The target is TusD, a subunit of a gammaproteobacterial sulfurtransferase complex: MSDHQVVKFSILVTGSPASHQSASTAYQFCCALLEAGHQVSGVFFYLDGVLNASNLVSPATDEVNLPELWSTLALQHQFPLEVCVAASLRRGIVNEQEAEHLALSSYNLKSPFVLSGLGQLAELSANCDRLMQF

The starting design is a 68-residue minibinder: GPIDPYKYKDRDLDSADSSYTTENGNRFFIFNEDGRLIIVVIDPEDRVVILVEEDERIVLLTKLRRPQ

Structure prediction before any mutation:
Amino acid sequence: MSDHQVVKFSILVTGSPASHQSASTAYQFCCALLEAGHQVSGVFFYLDGVLNASNLVSPATDEVNLPELWSTLALQHQFPLEVCVAASLRRGIVNEQEAEHLALSSYNLKSPFVLSGLGQLAELSANCDRLMQF
Amino acid sequence: GPIDPYKYKDRDLDSADSSYTTENGNRFFIFNEDGRLIIVVIDPEDRVVILVEEDERIVLLTKLRRPQ
């Protein structure tokens, strides 16, 4: 039976995929909690964590592509990948709409990652049982 | 100095710079003051989330129950 309590997690990722293992650890944590029957309400990327949303990452062939892993997991388990808009723009992470609005030459953020604000982080925190920061 | 989350929880929410209610029933109150962004969220069960951001840093993110 499903008498065990399902826990809803929200995940805050502040580490870059290239310079810290914290983003990979957050991804592994999401995989583990989903395998254990818990839920991910959403993942919010902030500070250097917004670099996880870039589709211009080309790792070596024997290295993982963390943005692709996030995308696959979120689509499979149907949870949002929210990326802080202010932190993104400061770090060169932009979607097509912001690139046009700001007259930038290109963009590097696409579905399922979406630009969002700190209001959405506050709502994720309100709507979950546990918020985990990496 | 240390940030006291109860200072933000007890403030006059009618003075917010903007406010709205989401489809989940969460009530948002947003303040911009002294170089800080302050977001107070009150859920339908009166749990309170307080997020304070200053200079691209979250200086407070906490969840409180309403005092008895």

The site centers on a target helix carrying L118, G119, L121, A122, E123, S125 and A126. The binder lays its strands across this largely nonpolar surface, covering it with F28, I39, V41, V49 and L51. On one flank lie target Y46 and R90, and on the other a target loop containing N127, C128 and D129.

All structures and outcomes here are computed, and none has been tested experimentally. Each trial mutates the working design, meaning the best binder so far. Residues belong to the binder unless identified as the target's.

## Trial 1: V41E/E53Y

V41 rests on target A122, and E53 on target L118. Consider V41E/E53Y, which is predicted to worsen binding greatly. No reliable pose emerges, so the starting design stays. Burying a charge against the helix is a plausible cause, though the bulky tyrosine may contribute.

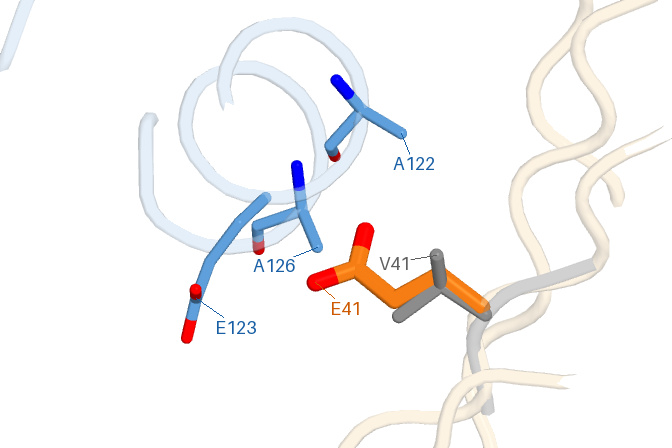
V41E laid onto the earlier pose near target A122, E123 and A126, with the old side chain gray, the new one orange and target residues blue. Each close-up shows one of several predicted models, with close polar atoms joined by dashes; the description keeps to bonds found in a majority of the models.

## Trial 2: T62R/K63F

T62 has no steady target contact, while K63 hydrogen-bonds to the backbone of target S125 and C128. Once T62R/K63F is introduced, the binder is predicted to bind far more tightly, and both mutations enter the working design.

R62 takes over those backbone bonds and also reaches the backbone of target D129, while F63 makes no lasting contact. Elsewhere, R47 gains a bond to the backbone of target C128, and I39 and V41 extend their packing, although T22 and E56 lose their bonds to target E123 and Y46. Arginine can donate hydrogen bonds to several carbonyls at once, which probably suits this helix end, but neither mutation is tested alone.

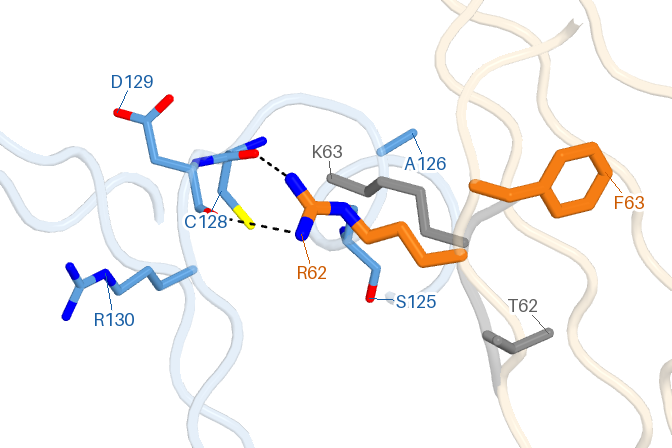
T62R/K63F beside target S125, A126, C128, D129 and R130.

## Trial 3: E56K/I58Y

E56, in a loop, touches target L47 and forms salt bridges with target R90 and R91. I58 leans on target Y46. When it comes to E56K/I58Y, predicted binding gets much worse. The binder cannot be placed with confidence. Lysine would likely repel the arginines, and tyrosine may crowd the space that isoleucine fills.

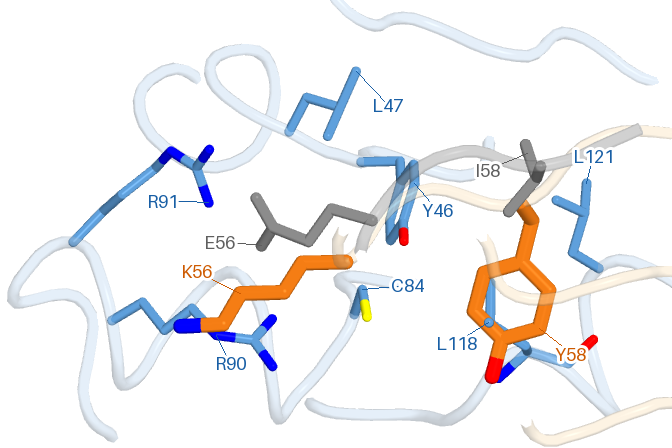
E56K/I58Y laid onto the earlier pose near target Y46, L47, R90 and R91.

## Trial 4: T22N/R62M

T22 only grazes target E123, whereas R62 bonds to the backbone of target S125, C128 and D129. After T22N/R62M, the predicted affinity is far lower. There is no dependable pose to inspect, but a methionine side chain cannot donate arginine's hydrogen bonds, which may explain the loss.

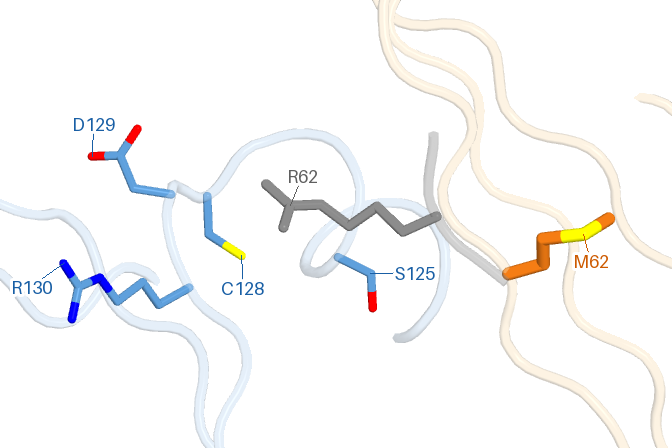
R62M beside target S125, C128, D129 and R130.

## Trial 5: I39F/R47L

I39 lies against target L118 and G119, and R47 bonds to the backbone of target C128. Consider I39F/R47L, which sharply weakens modelled binding.

F39 keeps the same partners, while L47 trades the hydrogen bond for contact with target A126. T22 regains target E123, but V41 loses target A122 and A126. The larger ring may prop the sheet away from the helix, and the missing bond could add to the cost.

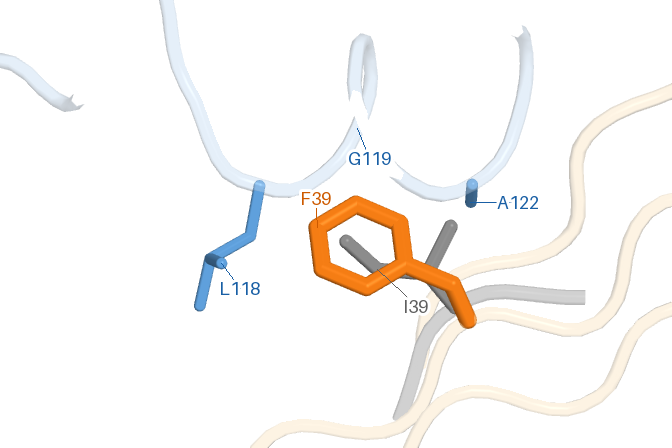
I39F beside target L118, G119 and A122.

## Trial 6: L37P/R47K

L37 brushes target L118, and R47 holds the backbone of target C128. With L37P/R47K in place, the design is expected to be a much weaker binder.

P37 has no steady contact, and K47 bonds to the backbone of target A126 and C128. E53 gains a bond to target Y46, while R62 loses its bond to target D129. These modest shifts explain little, but proline lacks a backbone NH and may disturb its strand.

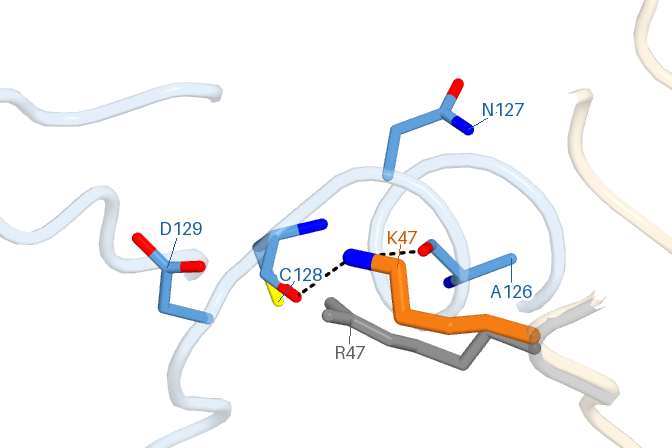
R47K beside target A126, N127, C128 and D129.

## Trial 7: I39W/I58S

I39 covers target L118 and G119, and I58 meets target Y46. In the case of I39W/I58S, computed binding gets far worse. No convincing pose is found. Tryptophan may be too large to fit against the helix, while serine offers little nonpolar surface to the target's tyrosine.

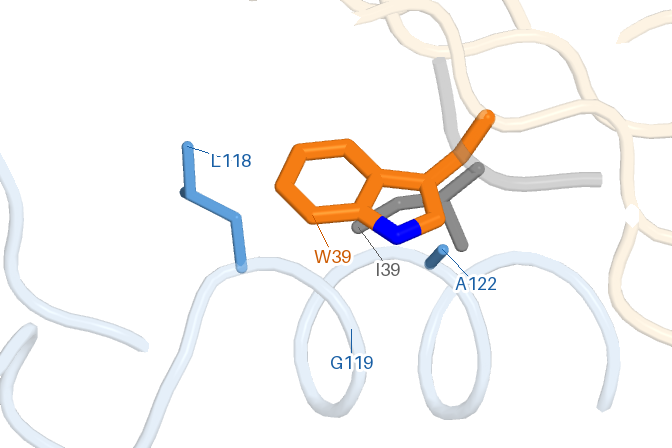
I39W beside target L118, G119 and A122.

## Trial 8: F28E/V49K

F28 sits over target G119 and E123, and V49 over target A122, S125 and A126. After F28E/V49K, the expected affinity is much lower.

The binder adopts a different pose, with E28 bonding to the backbone of target L118 and G119, and K49 forming a salt bridge with target E123. These polar contacts probably fail to repay the lost hydrophobic packing and the cost of stripping water from the charges.

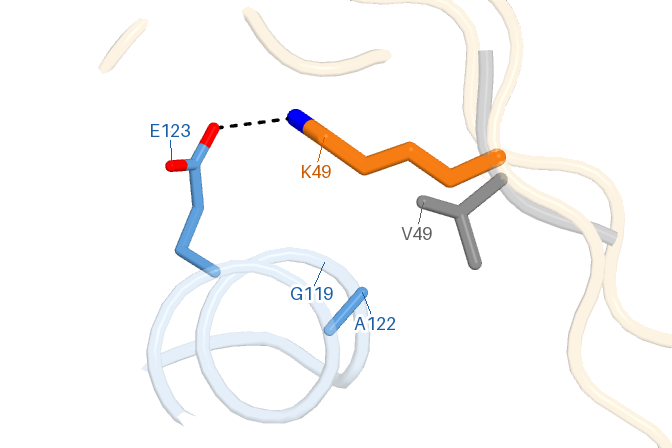
V49K near target G119, A122 and E123, with the old binder laid onto the new pose.

## Trial 9: S15P/V41A

S15 is a loop residue with no steady target contact, while V41 touches target A122 and A126. Consider S15P/V41A, which is predicted to impair binding severely. The pose becomes uncertain. Alanine may leave a gap over the helix, though proline could also reshape the loop.

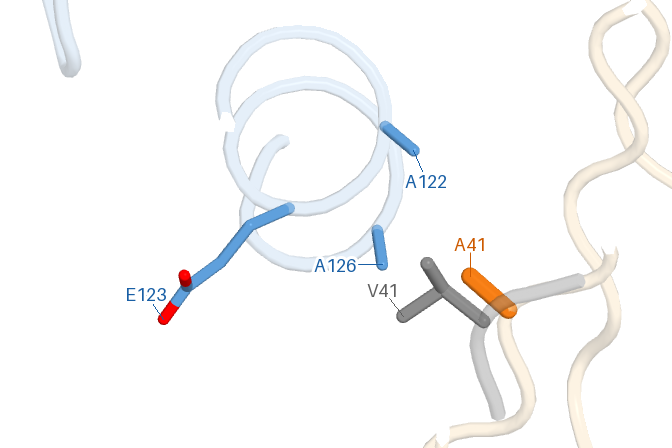
V41A beside target A122, E123 and A126.

## Trial 10: T22I/L37A

T22 and L37 make only glancing contact with target E123 and L118, respectively. Once T22I/L37A is introduced, modelled binding becomes far weaker. I22 still skims target E123, A37 has no steady partner, and N24 gains a hydrogen bond to target E123. The contacts do not explain so large a drop.

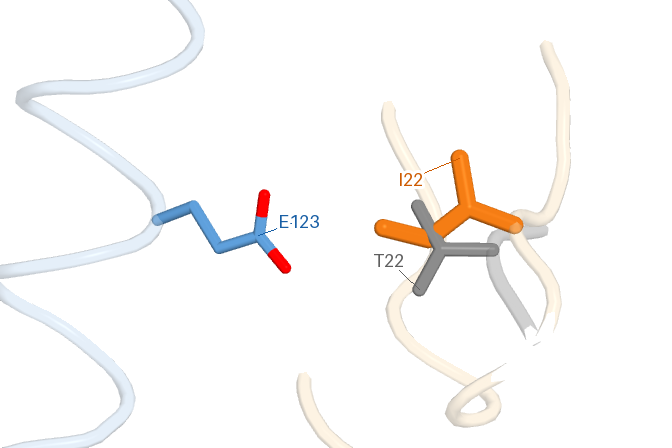
T22I beside target E123.

## Trial 11: D43L/R62Y

D43 lightly touches target A126 and N127, and R62 bonds to the target backbone where the helix ends. When it comes to D43L/R62Y, predicted binding gets much worse. No trustworthy pose results. Tyrosine's hydroxyl probably cannot reproduce arginine's spread of hydrogen bonds, though the leucine may share the blame.

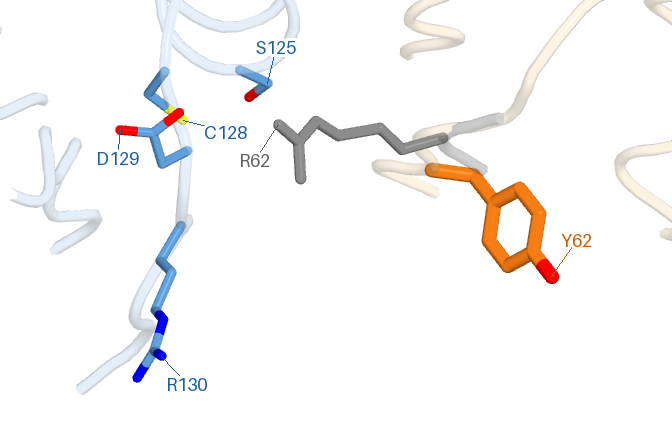
R62Y laid onto the earlier pose near target S125, C128, D129 and R130.

## Trial 12: E53F/L60M

E53 rests against target L118, and L60 just reaches target S125 and L131. After E53F/L60M, the computed affinity is far lower. The binder finds no settled placement. As in trial 1, an aromatic ring may fit poorly at position 53, but each time a second mutation clouds the reading.

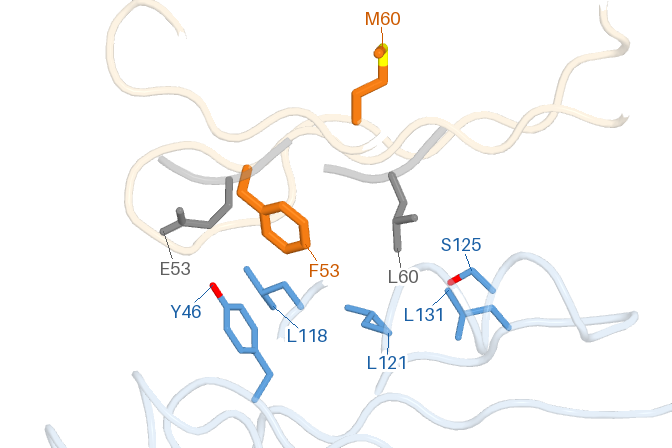
E53F/L60M beside target Y46, L118, L121, S125 and L131.

## Trial 13: F28I/R62T

F28 covers target G119 and E123, while R62 engages the backbone of target S125, C128 and D129. Consider F28I/R62T, which is expected to worsen binding greatly. The pose is again unresolved. Threonine is probably too short to replace arginine, and isoleucine may cover the target's glycine less well than a flat ring does.

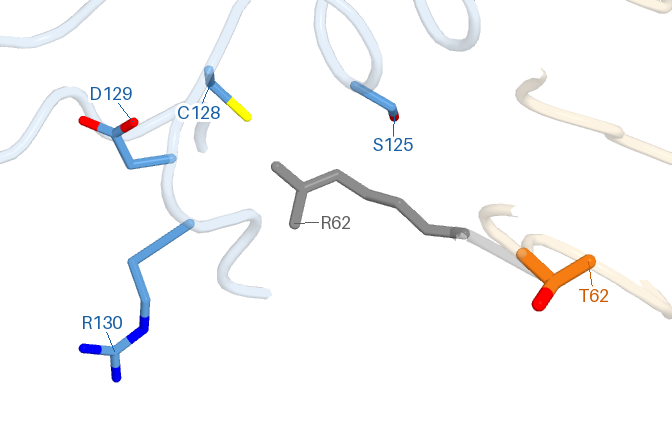
R62T beside target S125, C128, D129 and R130.

## Trial 14: V41A/E54D

V41 spans target A122 and A126, and E54 has no regular target partner. With V41A/E54D in place, the design becomes a much weaker binder in the prediction.

A41 keeps target A122 but loses target A126, I39 loses target G119, and D54 stays out of contact. V41A has now fared badly alongside two different mutations outside the interface, which suggests, without proving, that valine's bulk matters.

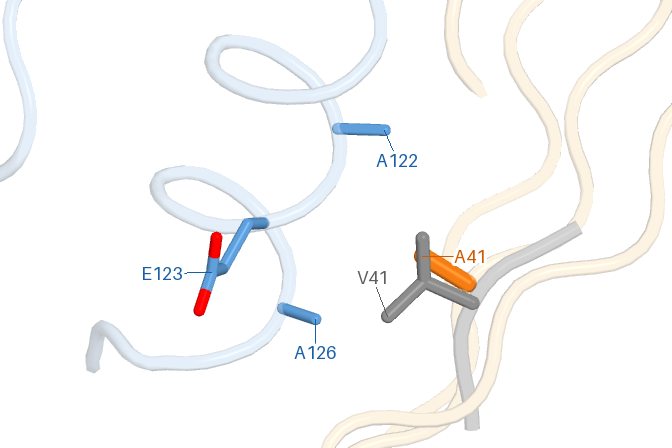
V41A near target A122, E123 and A126.

## Trial 15: V41I/E53K

V41 contacts target A122 and A126, and E53 contacts target L118. As for V41I/E53K, modelled binding gets far worse. No reliable complex emerges. An extra methyl group may overfill a snug spot, or the charge reversal may be unfavorable on the side facing the target's arginines.

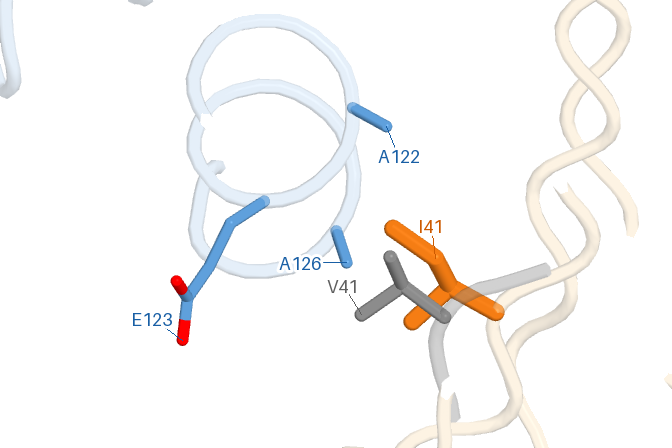
V41I beside target A122, E123 and A126.

## Trial 16: D14S/L37D

D14, in a loop, has no steady target contact, and L37 only grazes target L118. After D14S/L37D, the predicted affinity is higher, and both mutations join the working design. Neither new residue touches the target consistently, so direct contacts do not explain the gain.

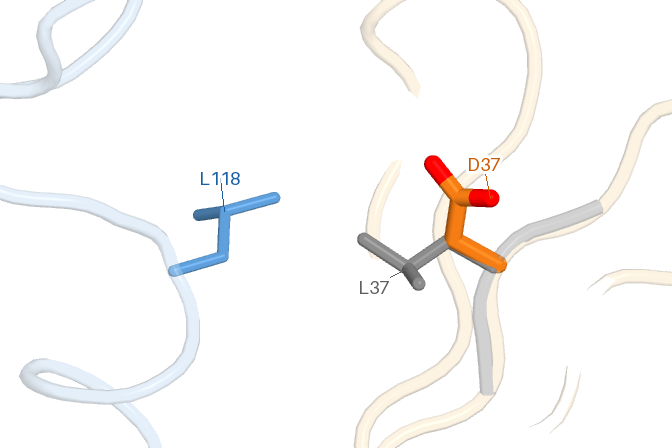
L37D beside target L118.

## Trial 17: I39V/L60I

I39 lies on target L118 and G119, and L60 now sits against target S125 and L131. Consider I39V/L60I, which is predicted to worsen binding.

V39 touches target A122 instead, I60 meets target L121 and L131, and E53 gains a bond to target Y46. The shorter valine may leave the start of the helix less well covered.

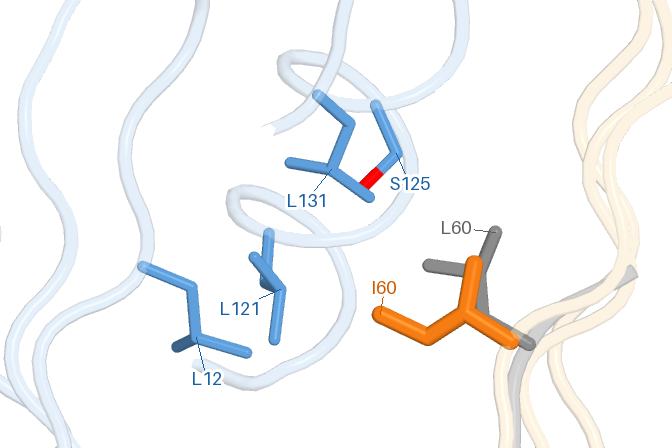
L60I beside target L12, L121, S125 and L131.

## Trial 18: D43T/L60I

D43 skims target A126 and N127, while L60 contacts target S125 and L131. Once D43T/L60I is introduced, predicted binding is about as tight as before, and the working design stays.

T43 settles on target A126, and I60 again meets target L121 and L131, amid small gains and losses elsewhere. L60I thus looks tolerable, which points to I39V in the previous trial, unless D43T is offsetting a cost here.

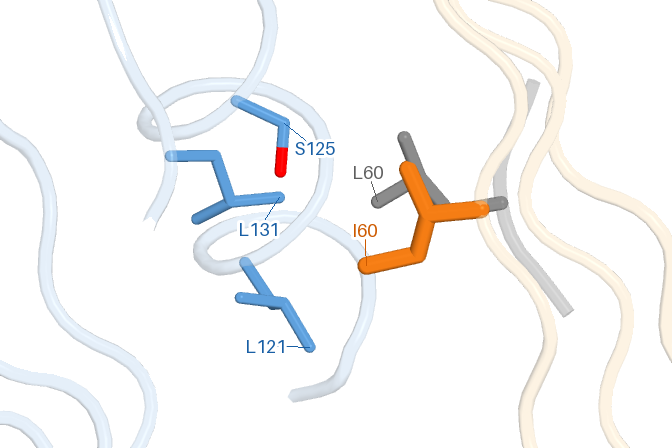
L60I beside target L121, S125 and L131.

## What this target wants

The best design carries D14S/L37D/T62R/K63F and is predicted to bind far better than the start, with a confidently modelled interface: GPIDPYKYKDRDLSSADSSYTTENGNRFFIFNEDGRDIIVVIDPEDRVVILVEEDERIVLLRFLRRPQ

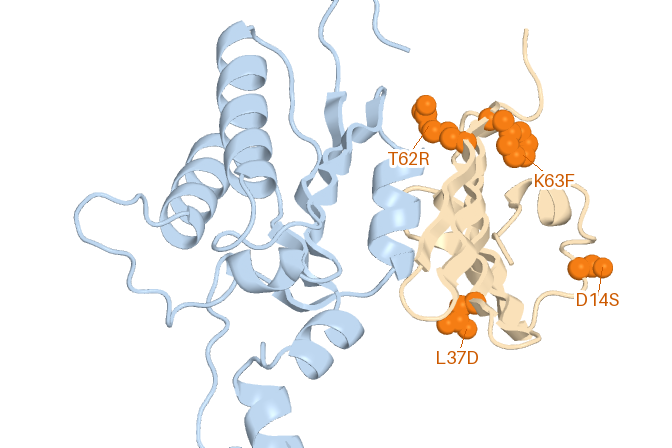
The final complex, with the target pale blue, the binder pale orange and the side chains of D14S/L37D/T62R/K63F as orange spheres.

The predictions favor a closely fitted nonpolar face over the target helix: a flat ring at F28 and medium aliphatic side chains at I39, V41, V49 and L51. I58 and L60 extend this face to target Y46 and L131, and isoleucine appears acceptable at position 60.

Around that core, they favor matched polar groups. R62 and R47 donate hydrogen bonds to the target backbone at the helix end, and R47 also pairs with target D129. N26 bonds to target E123 and N127, while the acidic E56 meets target R90 and R91.

Because the mutations come in pairs, the warnings are inferences. The predictions disfavor designs that put charges in the nonpolar face, resize positions 39 or 41, replace R62, reverse the charge at E56, put an aromatic residue or lysine at E53, or place proline in the strand at position 37.